Nanobody design against an HTH araC/xylS-type domain-containing protein from Actinomycetes

Target sequence: MVSVILDFIDLHLTDADLSPKTIARAHHISVRYLHRLFKEGGTTVGRWIQHRRLEGCRRALTFRRWENVTIGAVANRWGFQSAAHFSRVFRAAYGMSPQEWRETVGHGCQPIRG

Starting nanobody, numbered sequentially along the chain: QVQLVESGGGLVQAGGSLRLSCAASRRLSEFAFMAWFRQAPGKEREFVAKINVVGGTTTYGDSVKGRFTISRDNAEYLVYLQMDSLKPEDTAVYYCAAGGGPLGAVRSLYFDYWGQGTQVTVSS

The two are predicted to dock like this:
């Protein structure tokens, strides 16, 4: 059950209307039951969605095929509406801003000292 | 396809040292974090150590802090776990993991790729 829901979230990750309500409806379960499943996994549906969206952005900022796409366009692609919010949660997740990530890890990344 | 392969496990006496290696099939910079977990028989998988691939910041589980050191090599394909002052309680299968979980995330859910594990046995 949970793995099917996780796959659904990844498939619909960029949908603006992805929410606990739409996920529960698609799986014919209550929102309450959905929240219980994620709580048993040690997280929340909302935190999980944010995690997967942030990972989409991080990978986009890492790989060459996105090099000419603005930070704002990347954030918008993965469902972030606010540039300020995106920068804040990205830094909380990865320890640096989206711009810093692109500059250090992306096409100009430098060797990481061990 | 991402592959992680652990090596360096074995039998060691309490108080001894052992160094584990993890060889990744991709450059480590493709992941946000590399980590080690361990699992003793009948127990849940336990977080051991994590390294932020960019910047090198490390995080340790309380039970290993001060005794274990996670590091990576300059070739960008190997991650190490140096284990010193080993105790019988450290006996477990050790797993290498890679993921993009947020800073401070120490639960296995946040790691997308896993090795097959290497056995470490610490005798008294």
């Amino acid at each position: 059950m949970v793995s099917v829901i996780l796959d659904f979230i990844d498939l619909h990750l960029t949908d603006a209307d992805l929410s606990p309500k739409t996920i529960a409806r698609a799986h014919h379960i209550s929102v309450r039951y959905l929240h219980r499943l994620f709580k048993e996994g040690g997280t929340t549906v909302g935190r999980w969605i944010q995690h997967r969206r942030l990972e989409g952005c991080r990978r986009a900022l890492t790989f060459r095929r996105w090099e000419n796409v603005t930070i704002g366009a990347v954030a918008n692609r993965w469902g972030f509406q606010s540039a300020a919010h995106f920068s804040r949660v990205f830094r909380a997740a990865y320890g640096m801003s989206p711009q810093e990530w692109r500059e250090t890890v992306g096409h100009g990344c430098q060797p990481i000292r061990g | 396809q991402v592959q992680l392969v652990e090596s360096g496990g074995g039998l060691v006496q309490a108080g001894g040292s052992l160094r584990l290696s993890c060889a990744a099939s991709r450059r480590l910079s493709e992941f946000a974090f590399m980590a080690w977990f361990r699992q003793a028989p009948g127990k849940e998988r336990e977080f051991v150590a994590k390294i932020n691939v960019v910047g090198g910041t490390t995080t340790y589980g309380d039970s290993v802090k001060g005794r274990f050191t996670i590091s990576r090599d300059n070739a960008e394909y190997l991650v190490y776990l140096q284990m010193d002052s080993l105790k019988p309680e450290d006996t477990a299968v050790y797993y290498c993991a890679a993921g993009g979980g947020p800073l401070g995330a120490v639960r296995s859910l946040y790691f997308d790729y896993w090795g097959q594990g290497t056995q470490v046995t610490v005798s008294s």

All structures here are predictions, and every effect on binding is inferred from scoring the modelled interface, not from measurement.

Mutant 1. G55I, in the binder's CDR2, gives a predicted gain over the starting design. The glycine has no steady contact, whereas isoleucine just reaches target Y94, G95 and M96. Two hydrogen bonds also appear, from binder S29 to target R58 and from binder N52 to the backbone of target Y94, so the benefit may come partly from the neighbouring loops settling against the target. This mutant becomes the running best.

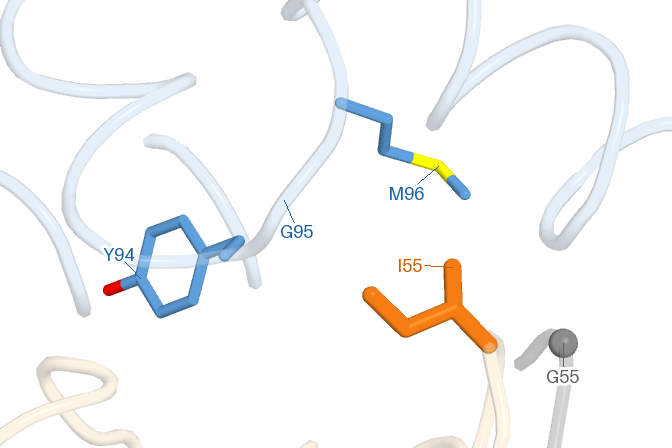
G55I beside target Y94, G95 and M96, with the old side chain gray, the new one orange and target residues blue. Here and below, any dashes link polar atoms that lie close in one sampled model; the description keeps to bonds found in a majority of the models.

Mutant 2. L103I, in CDR3, ranks better than the running best and is carried forward. Like leucine, the isoleucine lies against target A93 and shares a backbone-to-backbone hydrogen bond with it, but it also meets target Y94. The two side chains are equal in size and similarly hydrophobic, so the advantage probably lies in shape, with the branch closer to the backbone fitting this surface more closely.

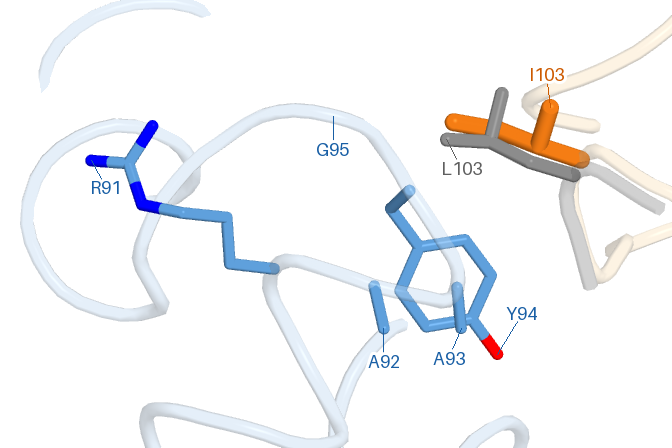
L103I with target R91, A92, A93, Y94 and G95.

Mutant 3. G101A+A105W+V106Y, all in CDR3, is superior by the score, and the three mutations join the running best. Binder A101 keeps the glycine's backbone hydrogen bond to target H51 and adds packing on target A93 and Y94. Positions 105 and 106 previously have no steady contacts. Now W105 spreads its large ring over a mostly nonpolar patch formed by target V2, L6, F38, G41, T43 and W48. Y106 rests on target E40 and G41, hydrogen bonds to the backbone of L37 and pairs its own backbone with that of G41.

The pose shifts as well. Binder I103 moves onto target W48 and H51, and I55 settles on G95, while binder F33 and G100 give up interactions with target Y94 and P102 leaves A93. The added aromatic surface is a plausible source of the gain, but the credit belongs to the three mutations together.

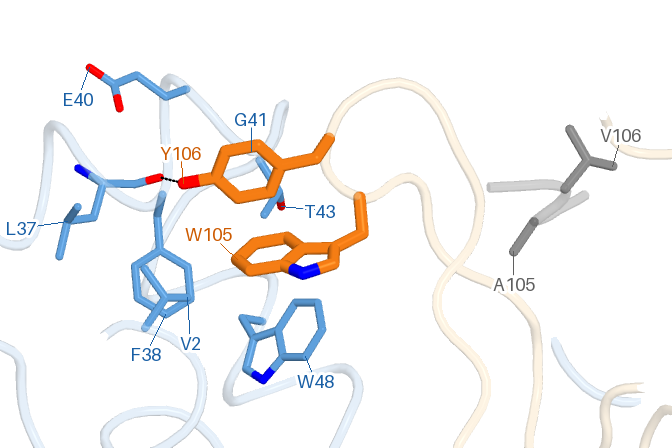
A105W and V106Y with target V2, L37, F38, E40, G41, T43 and W48, the old binder laid onto the new pose.

Mutant 4. L109I ranks level with the running best and is not kept. Although binder L109 touches target W48 in the starting design, neither leucine nor isoleucine has a steady contact in the present pose. A change of branching presumably matters little when there is no target surface to fit.

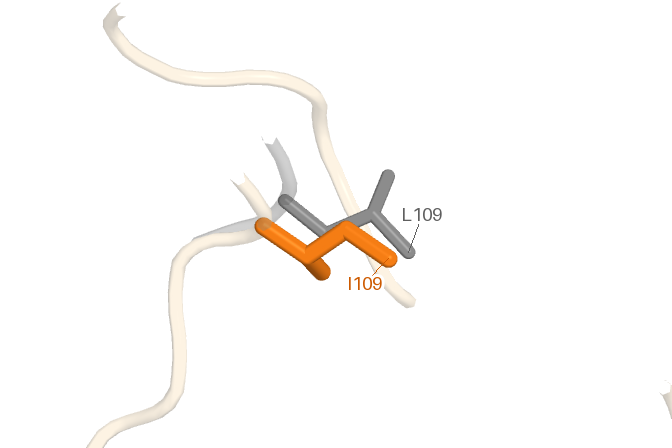
L109I, with no target residue near enough to be drawn.

Mutant 5. With G104R the score is essentially unchanged, so the glycine stays. It only grazes target G41, while the arginine lies against target G42, and binder I55 loses its packing on target G95. The loop appears to have room for a long side chain here, but the positive charge finds no salt-bridge partner.

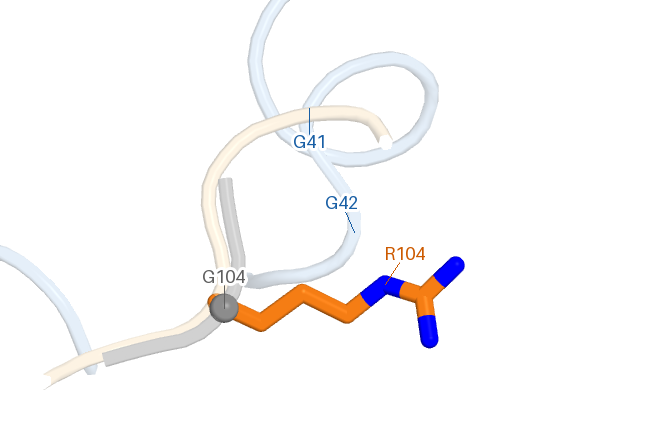
G104R beside target G41 and G42.

Mutant 6. Y106T brings a large predicted loss and is dropped. Threonine retains the backbone pairing with target G41, but loses the tyrosine's packing on E40 and G41 and its hydrogen bond to the L37 backbone. Its hydroxyl probably sits on too short a side chain to substitute. Further along the loop, binder A101 loses both its bond to target H51 and its contact with A93.

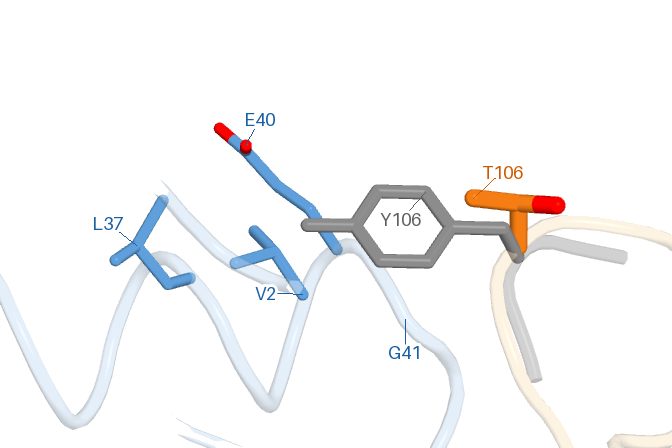
Y106T with target V2, L37, E40 and G41.

Mutant 7. F33L, in CDR1, ranks far worse than the running best. The phenylalanine makes only glancing contact with target A93 and Y94, yet with leucine no reliable complex is predicted. Such light contacts do not explain the result. One possibility is that the ring supports the binder's own loops in the shape that fits the target.

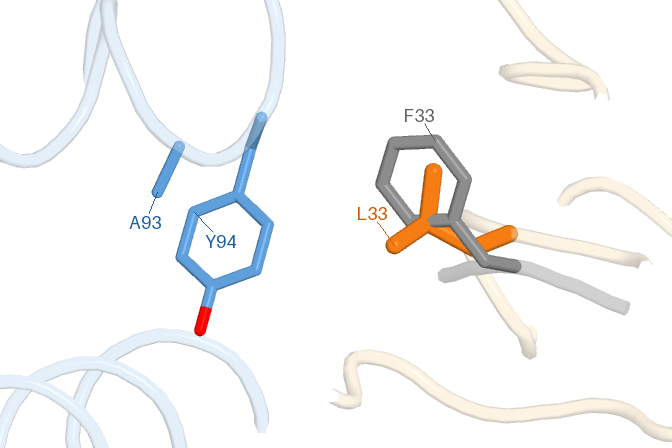
F33L near target A93 and Y94.

Mutant 8. I103V is far inferior by the score. Valine touches the same target residues as isoleucine, W48 and H51, but binder A101 no longer forms its backbone hydrogen bond to H51. Removing one carbon may loosen the fit against these two rings enough to disturb the nearby backbone. Isoleucine is retained.

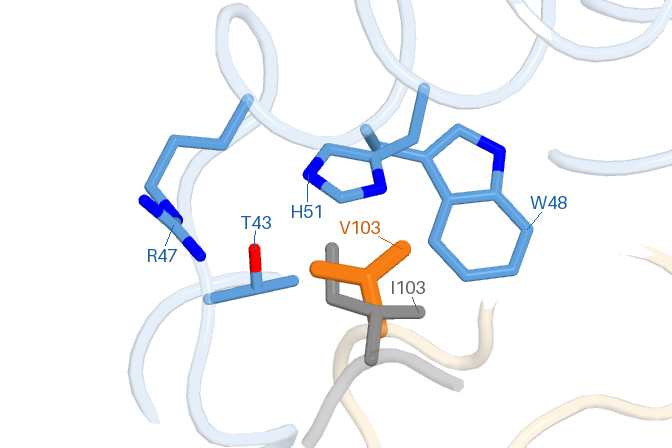
I103V with target T43, R47, W48 and H51.

Mutant 9. A large predicted loss follows from S29L in CDR1. The serine sits lightly among target R58, T62, W101 and V105, whereas leucine packs on V105 alone. Meanwhile, binder Y106 loses its hydrogen bond to the backbone of target L37. The new hydrophobic contact does not account for the drop, though extra bulk at this edge may nudge the binder out of position. Serine stays.

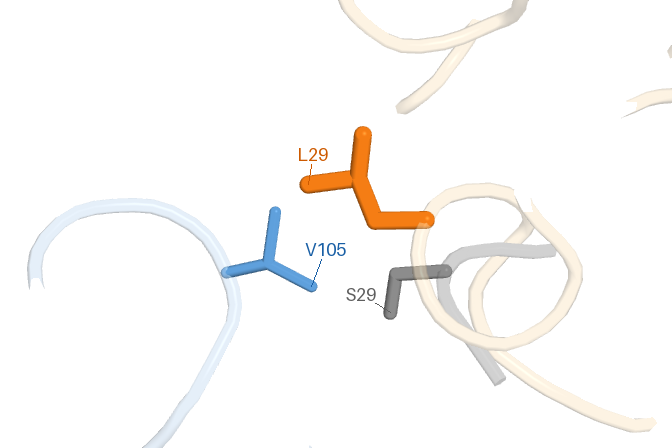
S29L beside target V105.

Mutant 10. Y110L ranks far below the running best. Both side chains contact target W48, but with leucine the pose moves: binder I103 comes off W48, and binder W105 comes off target V2 and L6. The tyrosine may therefore help to position the other CDR3 residues around W48, a role that a smaller aliphatic side chain does not seem to fill.

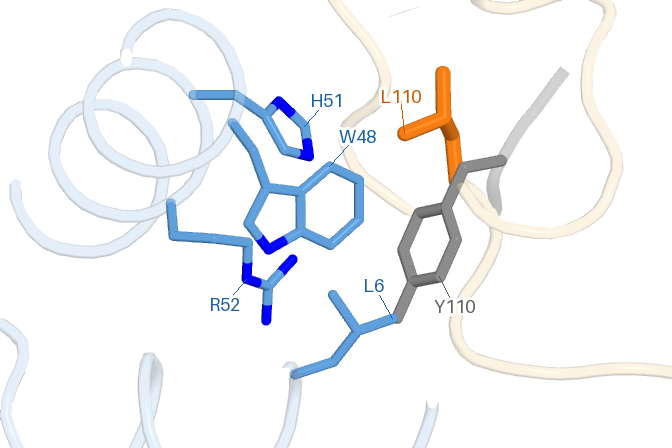
Y110L with target L6, W48, H51 and R52.

Mutant 11. V54K+G99R+G100D is much inferior by the score, and its complex cannot be placed with confidence. In the running best, binder V54 makes hydrophobic contact with target W101 and V105, and binder G99 and G100 pass close to target E55. Lysine puts a charge on that nonpolar patch, aspartate may repel E55, and replacing both glycines could restrict the CDR3 backbone. This mutant cannot separate those explanations, and none of its mutations is kept.

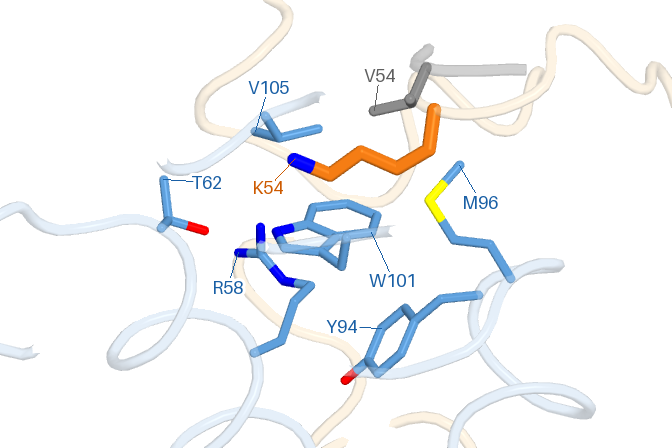
V54K with target R58, T62, Y94, M96, W101 and V105, the mutant laid onto the earlier design's pose.

Mutant 12. For A32I, in CDR1, the predicted loss is large. The alanine's methyl group fits against target R58 and Y94, and the isoleucine version yields no dependable binding pose. The likeliest reading is that this space is already filled and a larger, branched side chain crowds it, so alanine remains.

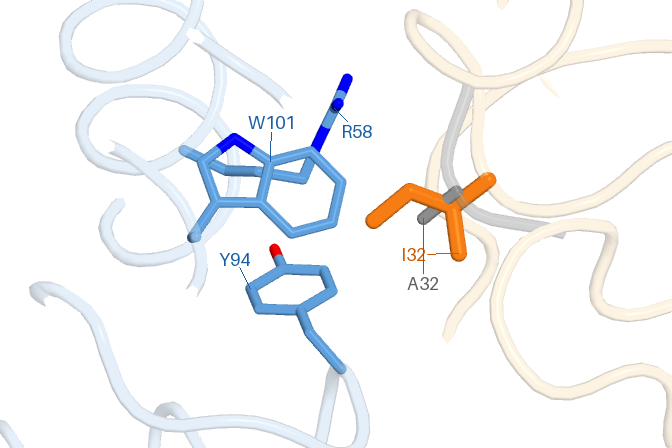
A32I with target R58, Y94 and W101.

Mutant 13. F33S+I55V+Y110F ranks much worse and is set aside. Binder S33 lacks even the phenylalanine's light contacts, and V55 only brushes target Y94 and G95 where isoleucine packs on G95 and M96. Binder F110 adds target L6 and G41 to its contact with W48. However, the pose shifts, separating binder A32 from target R58 and binder V54 from target V105, and breaking the bond from binder N52 to the Y94 backbone. CDR1 and CDR2 seem to lose their seating, though this mutant alone cannot say which mutation is responsible.

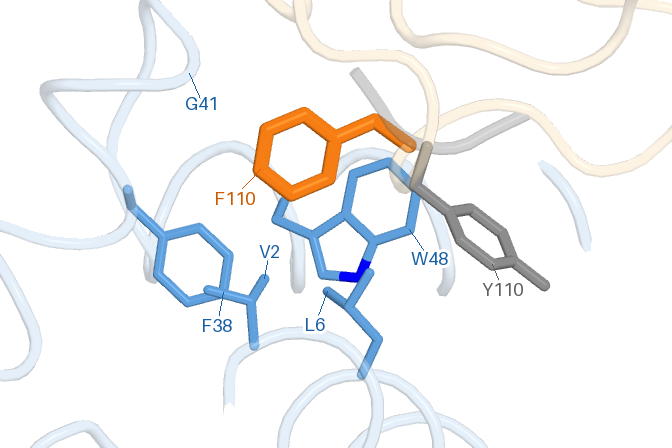
Y110F with target V2, L6, F38, G41 and W48, the old binder laid onto the new pose.

Mutant 14. F33S alone is also far inferior by the score. Serine has no steady target contact, and the pose changes. Binder A101 loses its interactions with target H51, A93 and Y94, while binder P102 and I103 return to A93, much as in the design before mutant 3. Together with F33L, this suggests that the aromatic ring helps hold CDR3 in its newer arrangement, despite hardly touching the target itself.

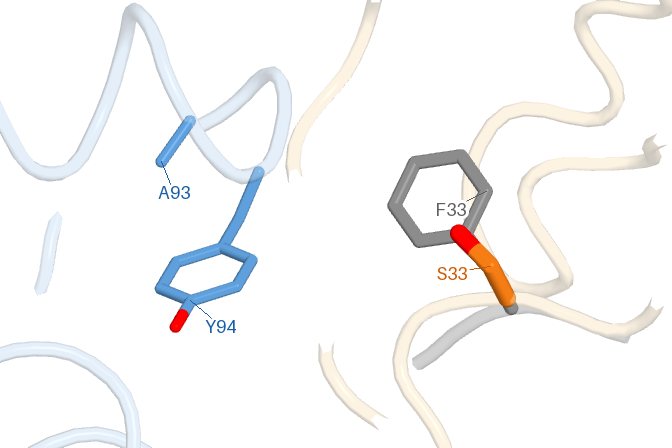
F33S near target A93 and Y94.

Mutant 15. Y110F by itself gives a large predicted loss. Phenylalanine keeps the contact with target W48 and adds G41 and T43, so the contacts offer no explanation. The tyrosine hydroxyl has no steady hydrogen bond to the target in the running best, but it may orient the ring or stabilise the binder's loop. Given the result with leucine too, neither hydrophobicity nor an aromatic ring seems sufficient here.

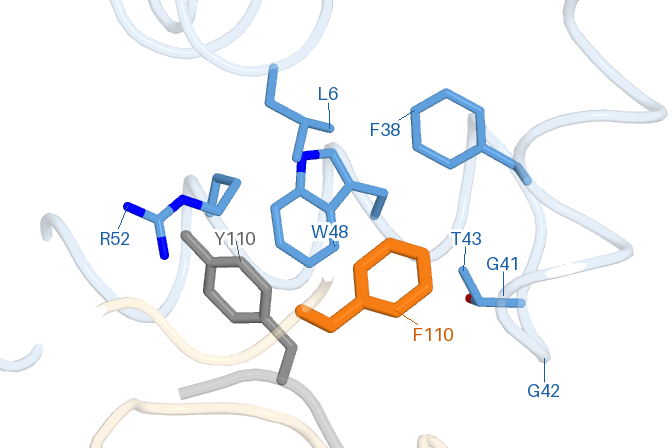
Y110F with target L6, F38, G41, G42, T43, W48 and R52.

Mutant 16. Y106E ranks far worse than the running best. Of the tyrosine's interactions, only the backbone pairing with target G41 survives, and binder I55 also slips off target G95. A negative charge near target E40 could be unfavorable, but neutral threonine fares badly too, so the missing ring and bond to the L37 backbone are the simpler explanation.

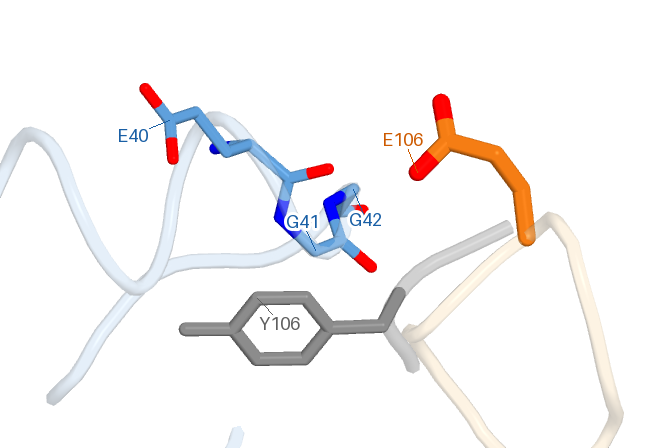
Y106E with target E40, G41 and G42, the old binder laid onto the new pose.

Mutant 17. The combination F31N+A101S+Y106F produces a large predicted loss and is not adopted. Binder position 31 stays peripheral, trading light contact with target R58 and W101 for R58 and R59. Binder S101 touches target H51 but lacks alanine's backbone bond to it and the packing on A93 and Y94. Binder F106 keeps its interactions with target G41 but leaves E40 and, having no hydroxyl, loses the bond to L37. Elsewhere, binder I103 gains target R47 and I55 loses G95. The changes at 101 and 106 are both plausible causes, but neither is isolated.

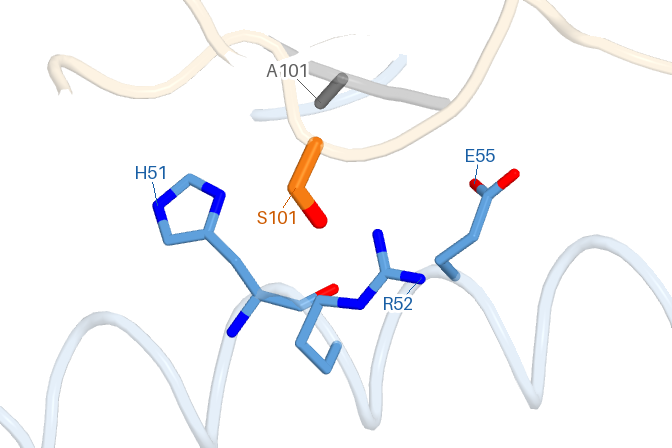
A101S with target H51, R52 and E55, the old binder laid onto the new pose.

Mutant 18. Y106Q is inferior by a wide margin in score. Glutamine only skims target G41 and G42 and loses both hydrogen bonds made at this position. Binder G100 gains a backbone bond to target E55, while binder A101 leaves A93. As with threonine and glutamate, polarity alone apparently cannot replace a flat ring carrying a well-placed hydroxyl.

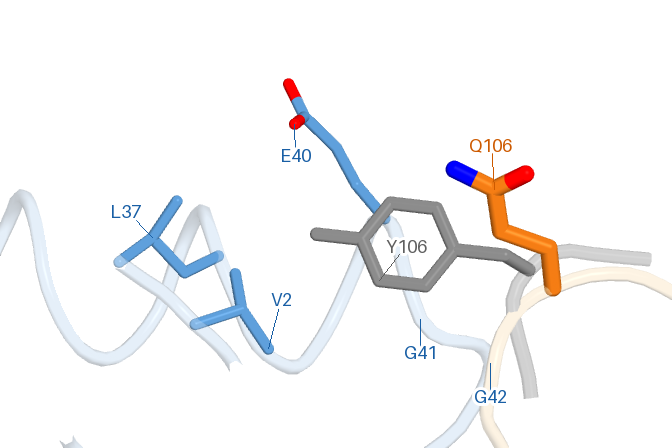
Y106Q with target V2, L37, E40, G41 and G42.

The best design overall is mutant 3, which carries G55I+G101A+L103I+A105W+V106Y. It ranks far better than the start, and its interface is predicted with confidence.

Final sequence: QVQLVESGGGLVQAGGSLRLSCAASRRLSEFAFMAWFRQAPGKEREFVAKINVVIGTTTYGDSVKGRFTISRDNAEYLVYLQMDSLKPEDTAVYYCAAGGAPIGWYRSLYFDYWGQGTQVTVSS

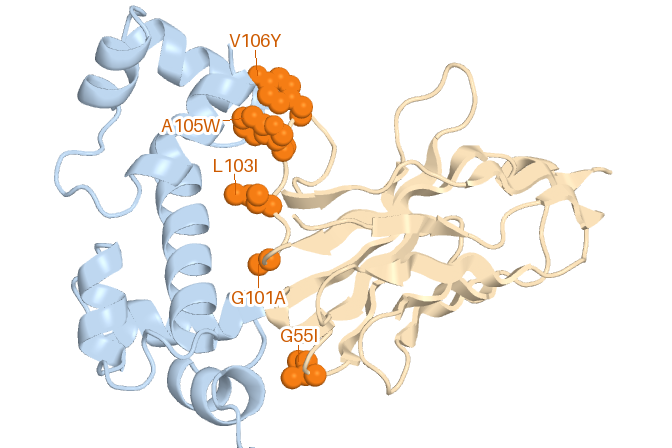
The whole final complex, with the target pale blue, the binder pale orange and the side chains that differ from the start as orange spheres.

The predictions favor a binder whose CDR3 covers the target's helical surface around W48 with large, well-fitted side chains. Tryptophan at binder position 105 spans target V2, L6, F38 and W48, although its contribution is never tested alone. Tyrosine is preferred at 106, where it both packs on target E40 and G41 and bonds to exposed backbone. Isoleucine at 103 and tyrosine at 110 complete the packing on W48, and a small alanine at 101 fits against target A93 and Y94 while its backbone bonds to H51. Binder D112 forms a salt bridge with target R52, but also lies near the like charges of D10 and E55, and is never varied.

On the other side of the interface, the models favor a small side chain at binder position 32 against target R58 and Y94, and isoleucine at 55 against G95 and M96. Binder V54 supplies hydrophobic contact with target W101 and V105, supported by hydrogen bonds from the binder E30 backbone to R58 and from N52 to the Y94 backbone. Phenylalanine at 33 is worth keeping, probably for loop support.

The predictions argue against added bulk at binder positions 29 and 32, smaller side chains at 33, 103, 106 and 110, and the three charges introduced together at 54, 99 and 100. Positions 104 and 109 tolerate the mutations tried, with no predicted gain. Even conservative swaps such as I103V and Y110F rank far worse while retaining their own target contacts, so each mutation is best judged by its predicted effect on the whole interface.